Interviewer: The target is a bacterial holo-[acyl-carrier-protein] synthase: MIVGVGIDVVDIGRFAETLERTPALAERVFTPDERKRSIPSQAARFAAKEALAKALGAPVGLQWHDAEVVRDDAGRPWFSVRGTVERRCAVLGVVKVHLSLSHDAGVASAMVVLEGDGTGIDPMGHRPGAATGLRETRPPDDERSVEGTTR

The starting design is a 90-residue minibinder: GDEDREPTDSEIDILLEVAMSVVEPNADELRRMRRSGASAAELVRYVYRALGRPSEDVPDSLTRDMVENVVLFLSSLSGDFSFYERFVAQ

Co-folded model of the target and the binder:
Amino acid sequence: MIVGVGIDVVDIGRFAETLERTPALAERVFTPDERKRSIPSQAARFAAKEALAKALGAPVGLQWHDAEVVRDDAGRPWFSVRGTVERRCAVLGVVKVHLSLSHDAGVASAMVVLEGDGTGIDPMGHRPGAATGLRETRPPDDERSVEGTTR
Amino acid sequence: GDEDREPTDSEIDILLEVAMSVVEPNADELRRMRRSGASAAELVRYVYRALGRPSEDVPDSLTRDMVENVVLFLSSLSGDFSFYERFVAQ
């Protein structure tokens, strides 16, 4: 089941200017291996980490180095997660993190989809089973009277 | 440690500024909350609620490091990294 989704878009030129003015950003966000990548690649990785944070409910305690974008032999990107990110995934019942990256027209974008086994809490802080709109049943005759869904 | 310490008033004020930028219709309420002594945690909870995001995961007190993460996240969301740059320059 889908536990969370996130998307982020980064202006590559503005991101590059920020990195020049504030080198601490790269140190905070990127692992040493990630810092070796081209600026468009780093912008895409920043977008990926932002999208991941959004999908996880943006908890304040996530550490940026705990999610590293890596590539498989086919060049496809995926997240290697540990520490704070891995713990948050466990709480949410996440079994797979899907990642797609793109950059074109001076913009880097990333989309994250969290696939779960249905055992975790919702990133929005709701109880298990309340996370998806697909779990809303077709309205029975008395659906209105029993649909006391908390927000 | 420096990451364990409480944020300074100057650091919380930068958090306030980026929060007001991200949830502009709520800026007057955020300003009122700060003038009334709202903590960094209370400001973050308010901003997260205004964005339609969960706020119950926010601890009652935030370290400087947690505030830095939030300032970076909100700066990126606003499209203006100058808030983060100012925070780091403290």
């Amino acid at each position: 089941m889908i536990v969370g989704v996130g998307i982020d878009v980064v202006d590559i030129g503005r991101f590059a200017e920020t990195l020049e003015r504030t080198p601490a950003l790269a140190e905070r966000v990127f692992t040493p291996d990630e810092r070796k990548r081209s600026i468009p690649s780093q912008a895409a990785r920043f977008a990926a980490k932002e999208a991941l944070a959004k999908a996880l409910g943006a908890p304040v305690g996530l550490q940026w180095h705990d999610a590293e974008v890596v590539r498989d032999d086919a060049g496809r990107p995926w997240f290697s997660v540990r520490g704070t990110v891995e713990r948050r995934c466990a709480v949410l019942g996440v079994v797979k993190v899907h990642l797609s990256l793109s950059h074109d027209a001076g913009v880097a974008s990333a989309m994250v989809v969290l696939e779960g086994d249905g055992t975790g809490i919702d990133p929005m802080g709701h109880r298990p089973g309340a996370a998806t709109g697909l779990r809303e049943t077709r309205p029975p005759d008395d659906e209105r009277s029993v649909e006391g869904t908390t927000r | 440690g420096d990451e364990d310490r409480e944020p300074t008033d100057s650091e919380i004020d930068i958090l306030l500024e980026v929060a007001m930028s991200v949830v502009e219709p709520n800026a007057d309420e955020l300003r009122r909350m700060r003038r009334s002594g709202a903590s960094a945690a209370e400001l973050v909870r308010y901003v997260y609620r205004a964005l339609g995001r969960p706020s119950e995961d926010v601890p009652d007190s935030l370290t400087r490091d947690m505030v830095e993460n939030v300032v970076l996240f909100l700066s990126s969301l606003s499209g203006d990294f100058s808030f983060y740059e100012r925070f780091v320059a403290q």

What is the site like?

Designer: Nothing here is measured in a lab: the structures and the effect of every swap are computed predictions. The binder's helices 4 and 5 cover a hydrophobic patch formed by target L25, F46 and W64, with charged R28 and E50 nearby. Helix 3 and the loop after it meet the target stretch from K54 to V60. Each step starts from the baseline, the best design so far.

Interviewer: Binder L72 rests against target L25, F46 and W64. What does L72->I do?

Designer: It is predicted to be neutral, so the baseline stays. Isoleucine keeps those neighbors and also reaches target R28. The patch seems to accept either shape of this hydrophobic side chain.

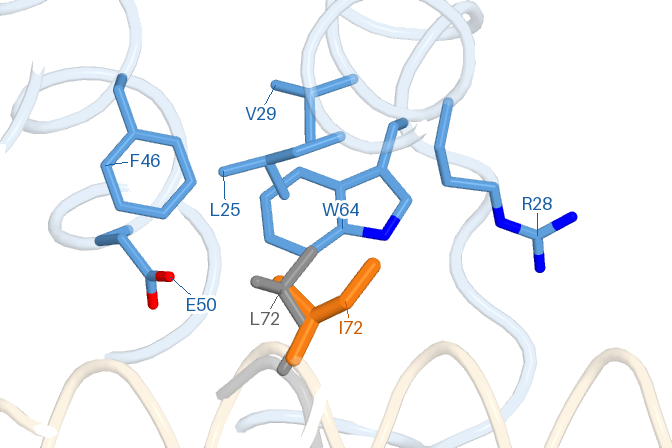
L72->I among target L25, R28, F46 and W64, with the old side chain gray, the new one orange and target residues blue. Here and below, any dashes link polar atoms that lie close in one sampled model; the discussion ignores those that don't recur across predictions.

Interviewer: Binder E68 forms a salt bridge with target R28, while N69 hydrogen-bonds to target R28, W64 and the L62 backbone. What about E68->H with N69->K?

Designer: Predicted binding is far weaker, and the pair is dropped. The binder cannot be placed reliably, so there are no new contacts to read. Removing an acid and adding a positive charge beside an arginine plausibly disrupts the polar network, though neither swap is isolated.

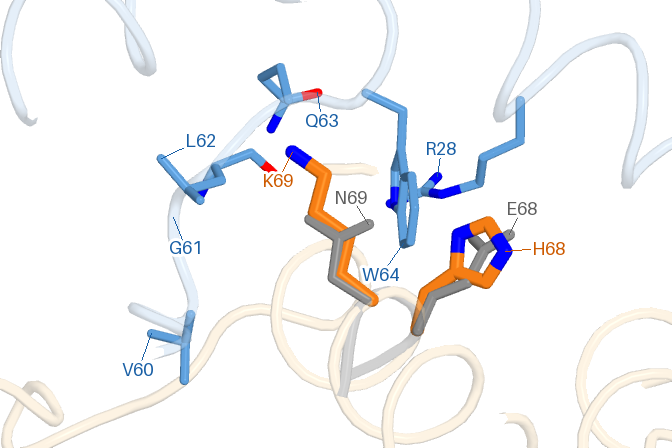
E68->H and N69->K, overlaid on the earlier design's pose, near target R28, L62, Q63 and W64.

Interviewer: Binder Y48 lies against target A58 and V60 and hydrogen-bonds to the A58 backbone. Binder F73 contacts target K54 and A58. How do Y48->L and F73->L fare together?

Designer: They come out behind in the prediction and are not kept. L48 only grazes target V60, and L73 just brushes target E50. Leucine probably lacks the reach of the rings, and it has no hydroxyl for the hydrogen bond.

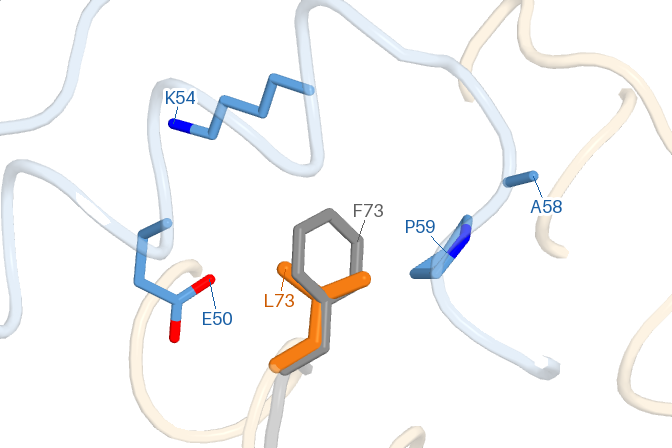
F73->L near target E50, K54 and A58.

Interviewer: In binder helix 3, V44 hardly reaches target V60. And V44->M?

Designer: Predicted binding is about the same, so valine stays. Methionine meets V60 more fully, but the pose shifts and other contacts go, including binder N69's hydrogen bond to the target L62 backbone. The changes may cancel.

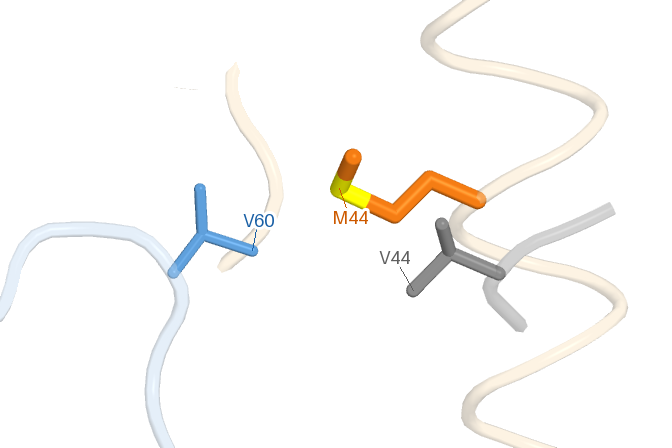
V44->M beside target V60.

Interviewer: Binder loop residue R53 leans on target K54 and hydrogen-bonds to its backbone. What happens with R53->F?

Designer: That is a predicted gain, and it becomes the baseline. The ring gives up the hydrogen bond but lies across target K54, G57 and A58. A nonpolar group likely suits the surface left open by glycine and alanine, and removing a positive charge near the lysine may also help.

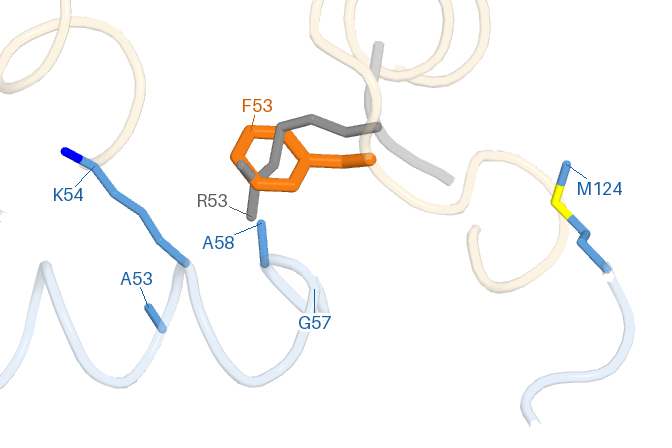
R53->F near target K54, G57, A58 and M124.

Interviewer: Binder F73 sits against target K54 and A58, and F81, in helix 5, against target T18 and F46. What comes of F73->A with F81->H?

Designer: The variant is expected to be a much weaker binder and is set aside. A73 makes no lasting contact, while H81 keeps the old neighbors. Binder F53 also loses touch with target K54 and G57. The cause could be the gap at 73, the more polar ring at 81, or both.

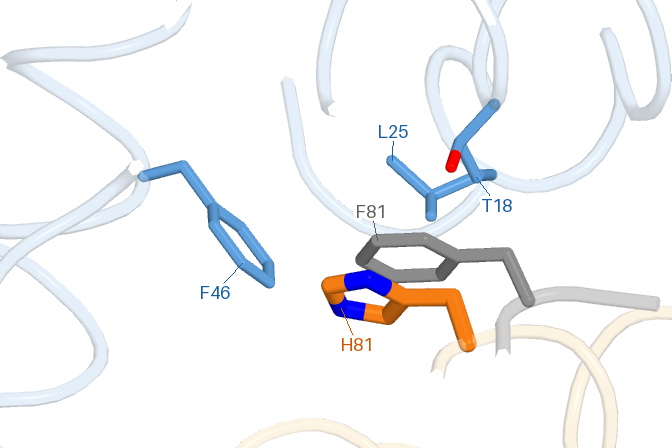
F81->H beside target T18, L25 and F46.

Interviewer: In the baseline, F53 covers target K54, G57 and A58. How does F53->L compare?

Designer: It comes out level in the prediction, and phenylalanine remains. Leucine still covers G57 and A58, which suggests that nonpolar contact there matters more than an aromatic ring.

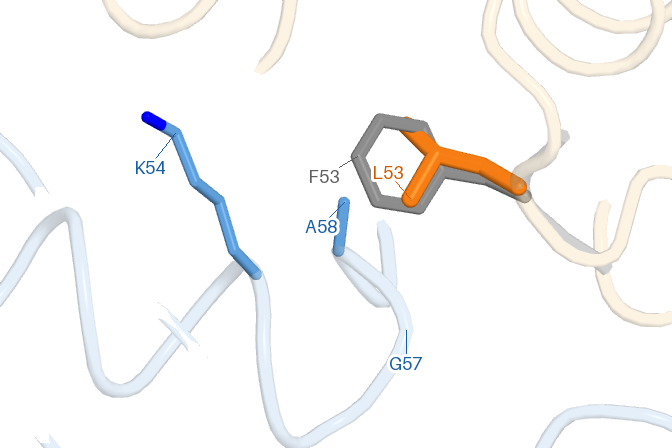
F53->L beside target K54, G57 and A58.

Interviewer: The binder's own L62 skims target V60, and its S76, in helix 4, contacts target F46. What about L62->V with S76->G?

Designer: Predicted binding is stronger, and both swaps enter the baseline. V62 has no consistent target contact, and G76 only brushes target F46 and E50. However, binder F73 now reaches target E50 and A53, and the backbone of binder L77 hydrogen-bonds to E50. Losing the serine side chain may let the helix settle closer, but the credit belongs to the pair.

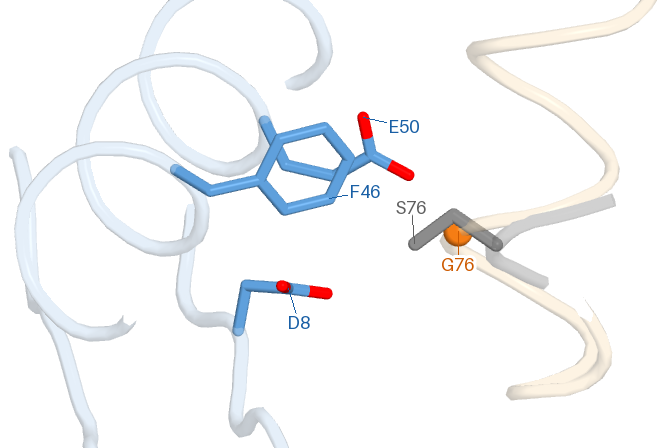
S76->G near target D8, F46 and E50.

Interviewer: Binder P54 touches target G57 and M124, and L72 still occupies the hydrophobic patch. What do P54->N and L72->N give?

Designer: A large predicted loss, so neither is carried forward. N54 loses target G57, N72 loses target L25, and hydrogen bonds from binder D65 and N69 to target R28 disappear. A polar amide is probably costly to bury in that patch, and removing proline may loosen the loop.

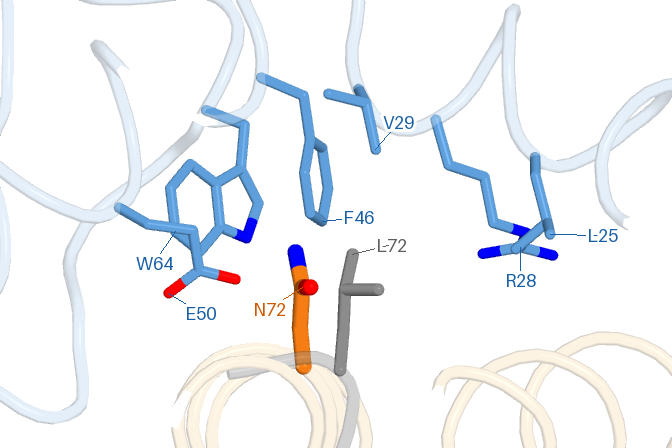
L72->N among target L25, R28, F46 and W64.

Interviewer: Binder G1 has no regular contact with the target, while D57 forms a salt bridge with target R88. How about G1->S with D57->E?

Designer: Predicted binding hardly moves, and the baseline holds. S1 stays unengaged, and glutamate keeps the bridge, so the interface chemistry appears little altered.

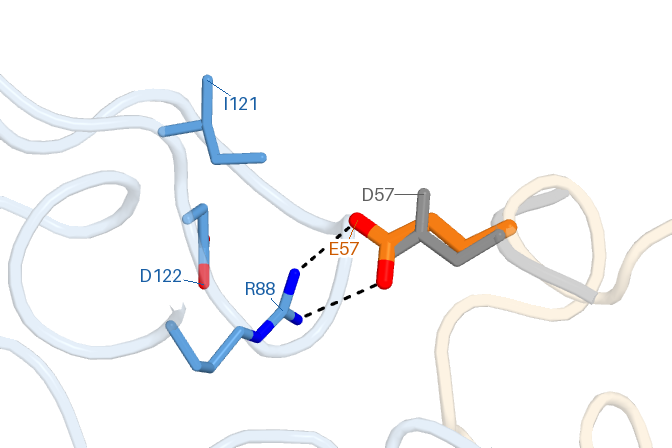
D57->E near target R88, I121 and D122.

Interviewer: Binder L77 lies against target K54, with its backbone bonded to target E50. What does L77->M change?

Designer: The swap is predicted to be neutral and is not adopted. Both interactions survive, presumably because methionine offers similar nonpolar bulk and the hydrogen bond uses the main chain.

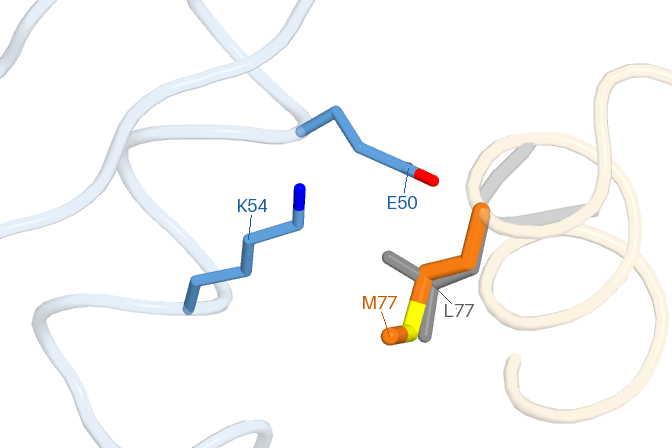
L77->M beside target E50 and K54.

Interviewer: Binder G76 makes only glancing contact with target F46 and E50. What happens with G76->Y?

Designer: It falls far behind in the prediction, so glycine stays. Tyrosine contacts target D8, V10, F46 and E50, and hydrogen-bonds to D8 and the V9 backbone. Yet binder L72 loses target F46, and binder F73 loses target E50 and A53. The ring seems to wedge the helix away, costing more than its own contacts supply.

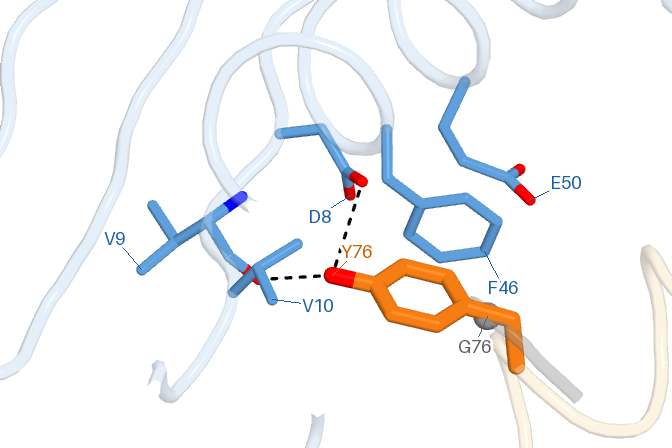
G76->Y among target D8, V9, V10, F46 and E50.

Interviewer: Binder D57 pairs with target R88. What does D57->E do alone?

Designer: Predicted binding is essentially unchanged, and aspartate is retained. The salt bridge persists, so either length of acid appears to serve.

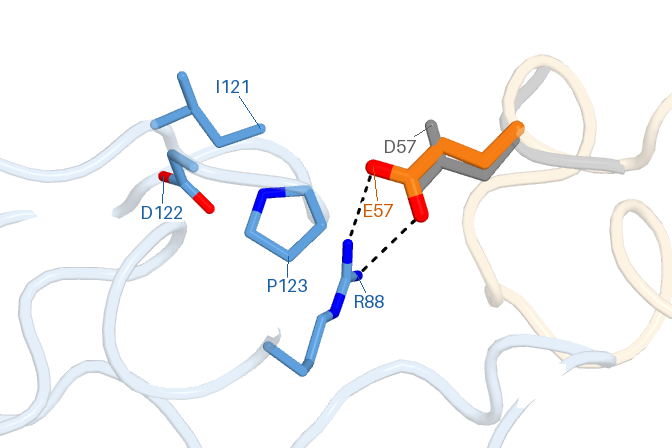
D57->E near target R88, I121, D122 and P123.

Interviewer: Binder L72 meets target L25, F46 and W64, and Y84, in helix 5, also touches L25. How does the step with L72->M and Y84->D turn out?

Designer: It is predicted to be deleterious and is discarded. M72 keeps its neighbors and adds target V29, while D84 still touches L25, so the contacts do not readily explain it. A charge beside that leucine may be unfavorable, but methionine could also contribute.

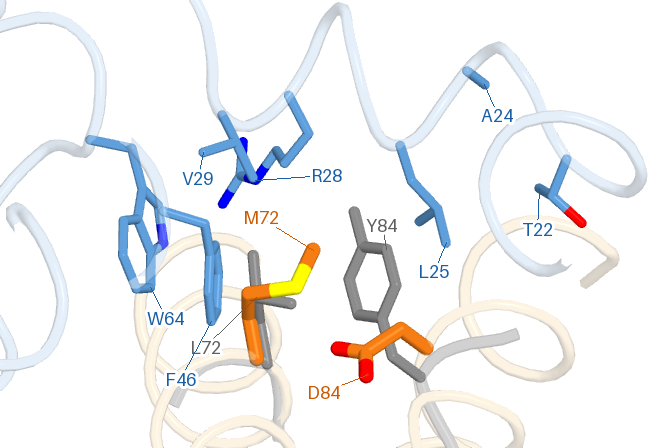
L72->M and Y84->D near target T22, L25, V29, F46 and W64.

Interviewer: Binder D57 has its bridge to target R88, and the backbone of loop residue G79 hydrogen-bonds to target R14. What about D57->R with G79->V?

Designer: This is expected to be a weaker binder, leaving the baseline as it is. R57 touches target I121 but puts a positive charge near R88, and V79 keeps the backbone bond. Repulsion is a likely cause, though valine might also strain the loop.

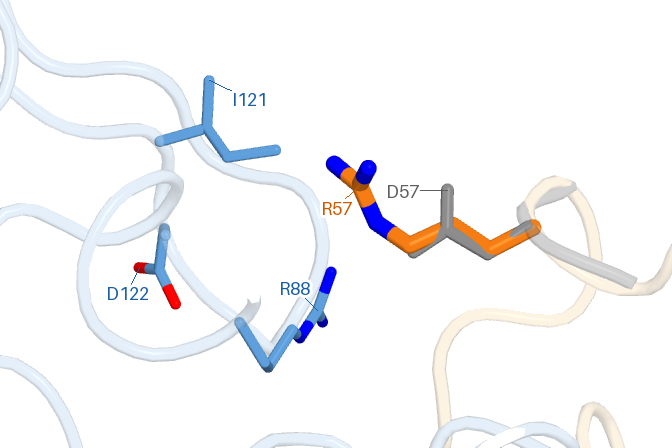
D57->R near target R88, I121 and D122.

Interviewer: Binder F81 now nestles against target F15, T18 and F46. And F81->L?

Designer: There is no clear predicted gain or loss, so phenylalanine stays. Leucine reaches the same residues, although some contacts elsewhere go, including binder L77's bond to target E50. A smaller hydrophobic side chain seems sufficient here.

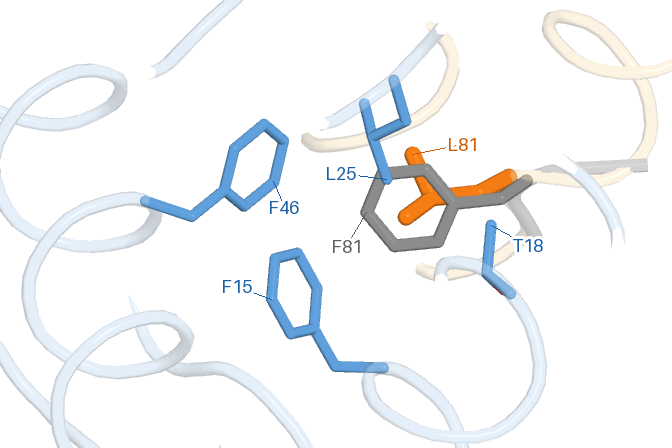
F81->L among target F15, T18, L25 and F46.

Interviewer: Which design is best overall?

Designer: The one carrying R53->F, L62->V and S76->G. It comes out far ahead of the start in the prediction, with a confidently modelled interface. Its sequence is: GDEDREPTDSEIDILLEVAMSVVEPNADELRRMRRSGASAAELVRYVYRALGFPSEDVPDSVTRDMVENVVLFLSGLSGDFSFYERFVAQ

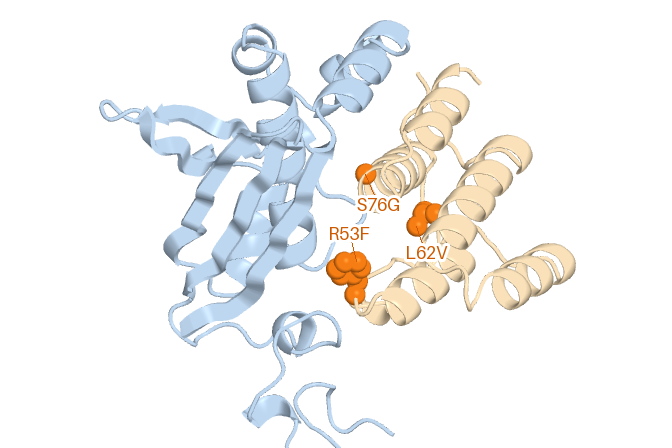
The whole final complex, with the target pale blue, the binder pale orange and the side chains that differ from the start as orange spheres.

Interviewer: What does this target want from a binder?

Designer: The predictions favor hydrophobic side chains at the center: leucine or isoleucine at binder 72 against target L25, F46 and W64, and phenylalanine or leucine at binder 81 against target F15, T18 and F46. Phenylalanine or leucine also suits binder 53, over target G57 and A58. They favor glycine at binder 76 and either acid at binder 57, facing target R88.

On the less certain evidence of paired swaps, they favor keeping the binder's Y48 and F73 rings, along with its E68 and N69 beside target R28. They suggest avoiding positive charges near target R28 or R88 and polar groups on the hydrophobic patch. The clearest warning from a single swap is against a bulky residue at binder 76, where extra contacts come with much weaker predicted binding.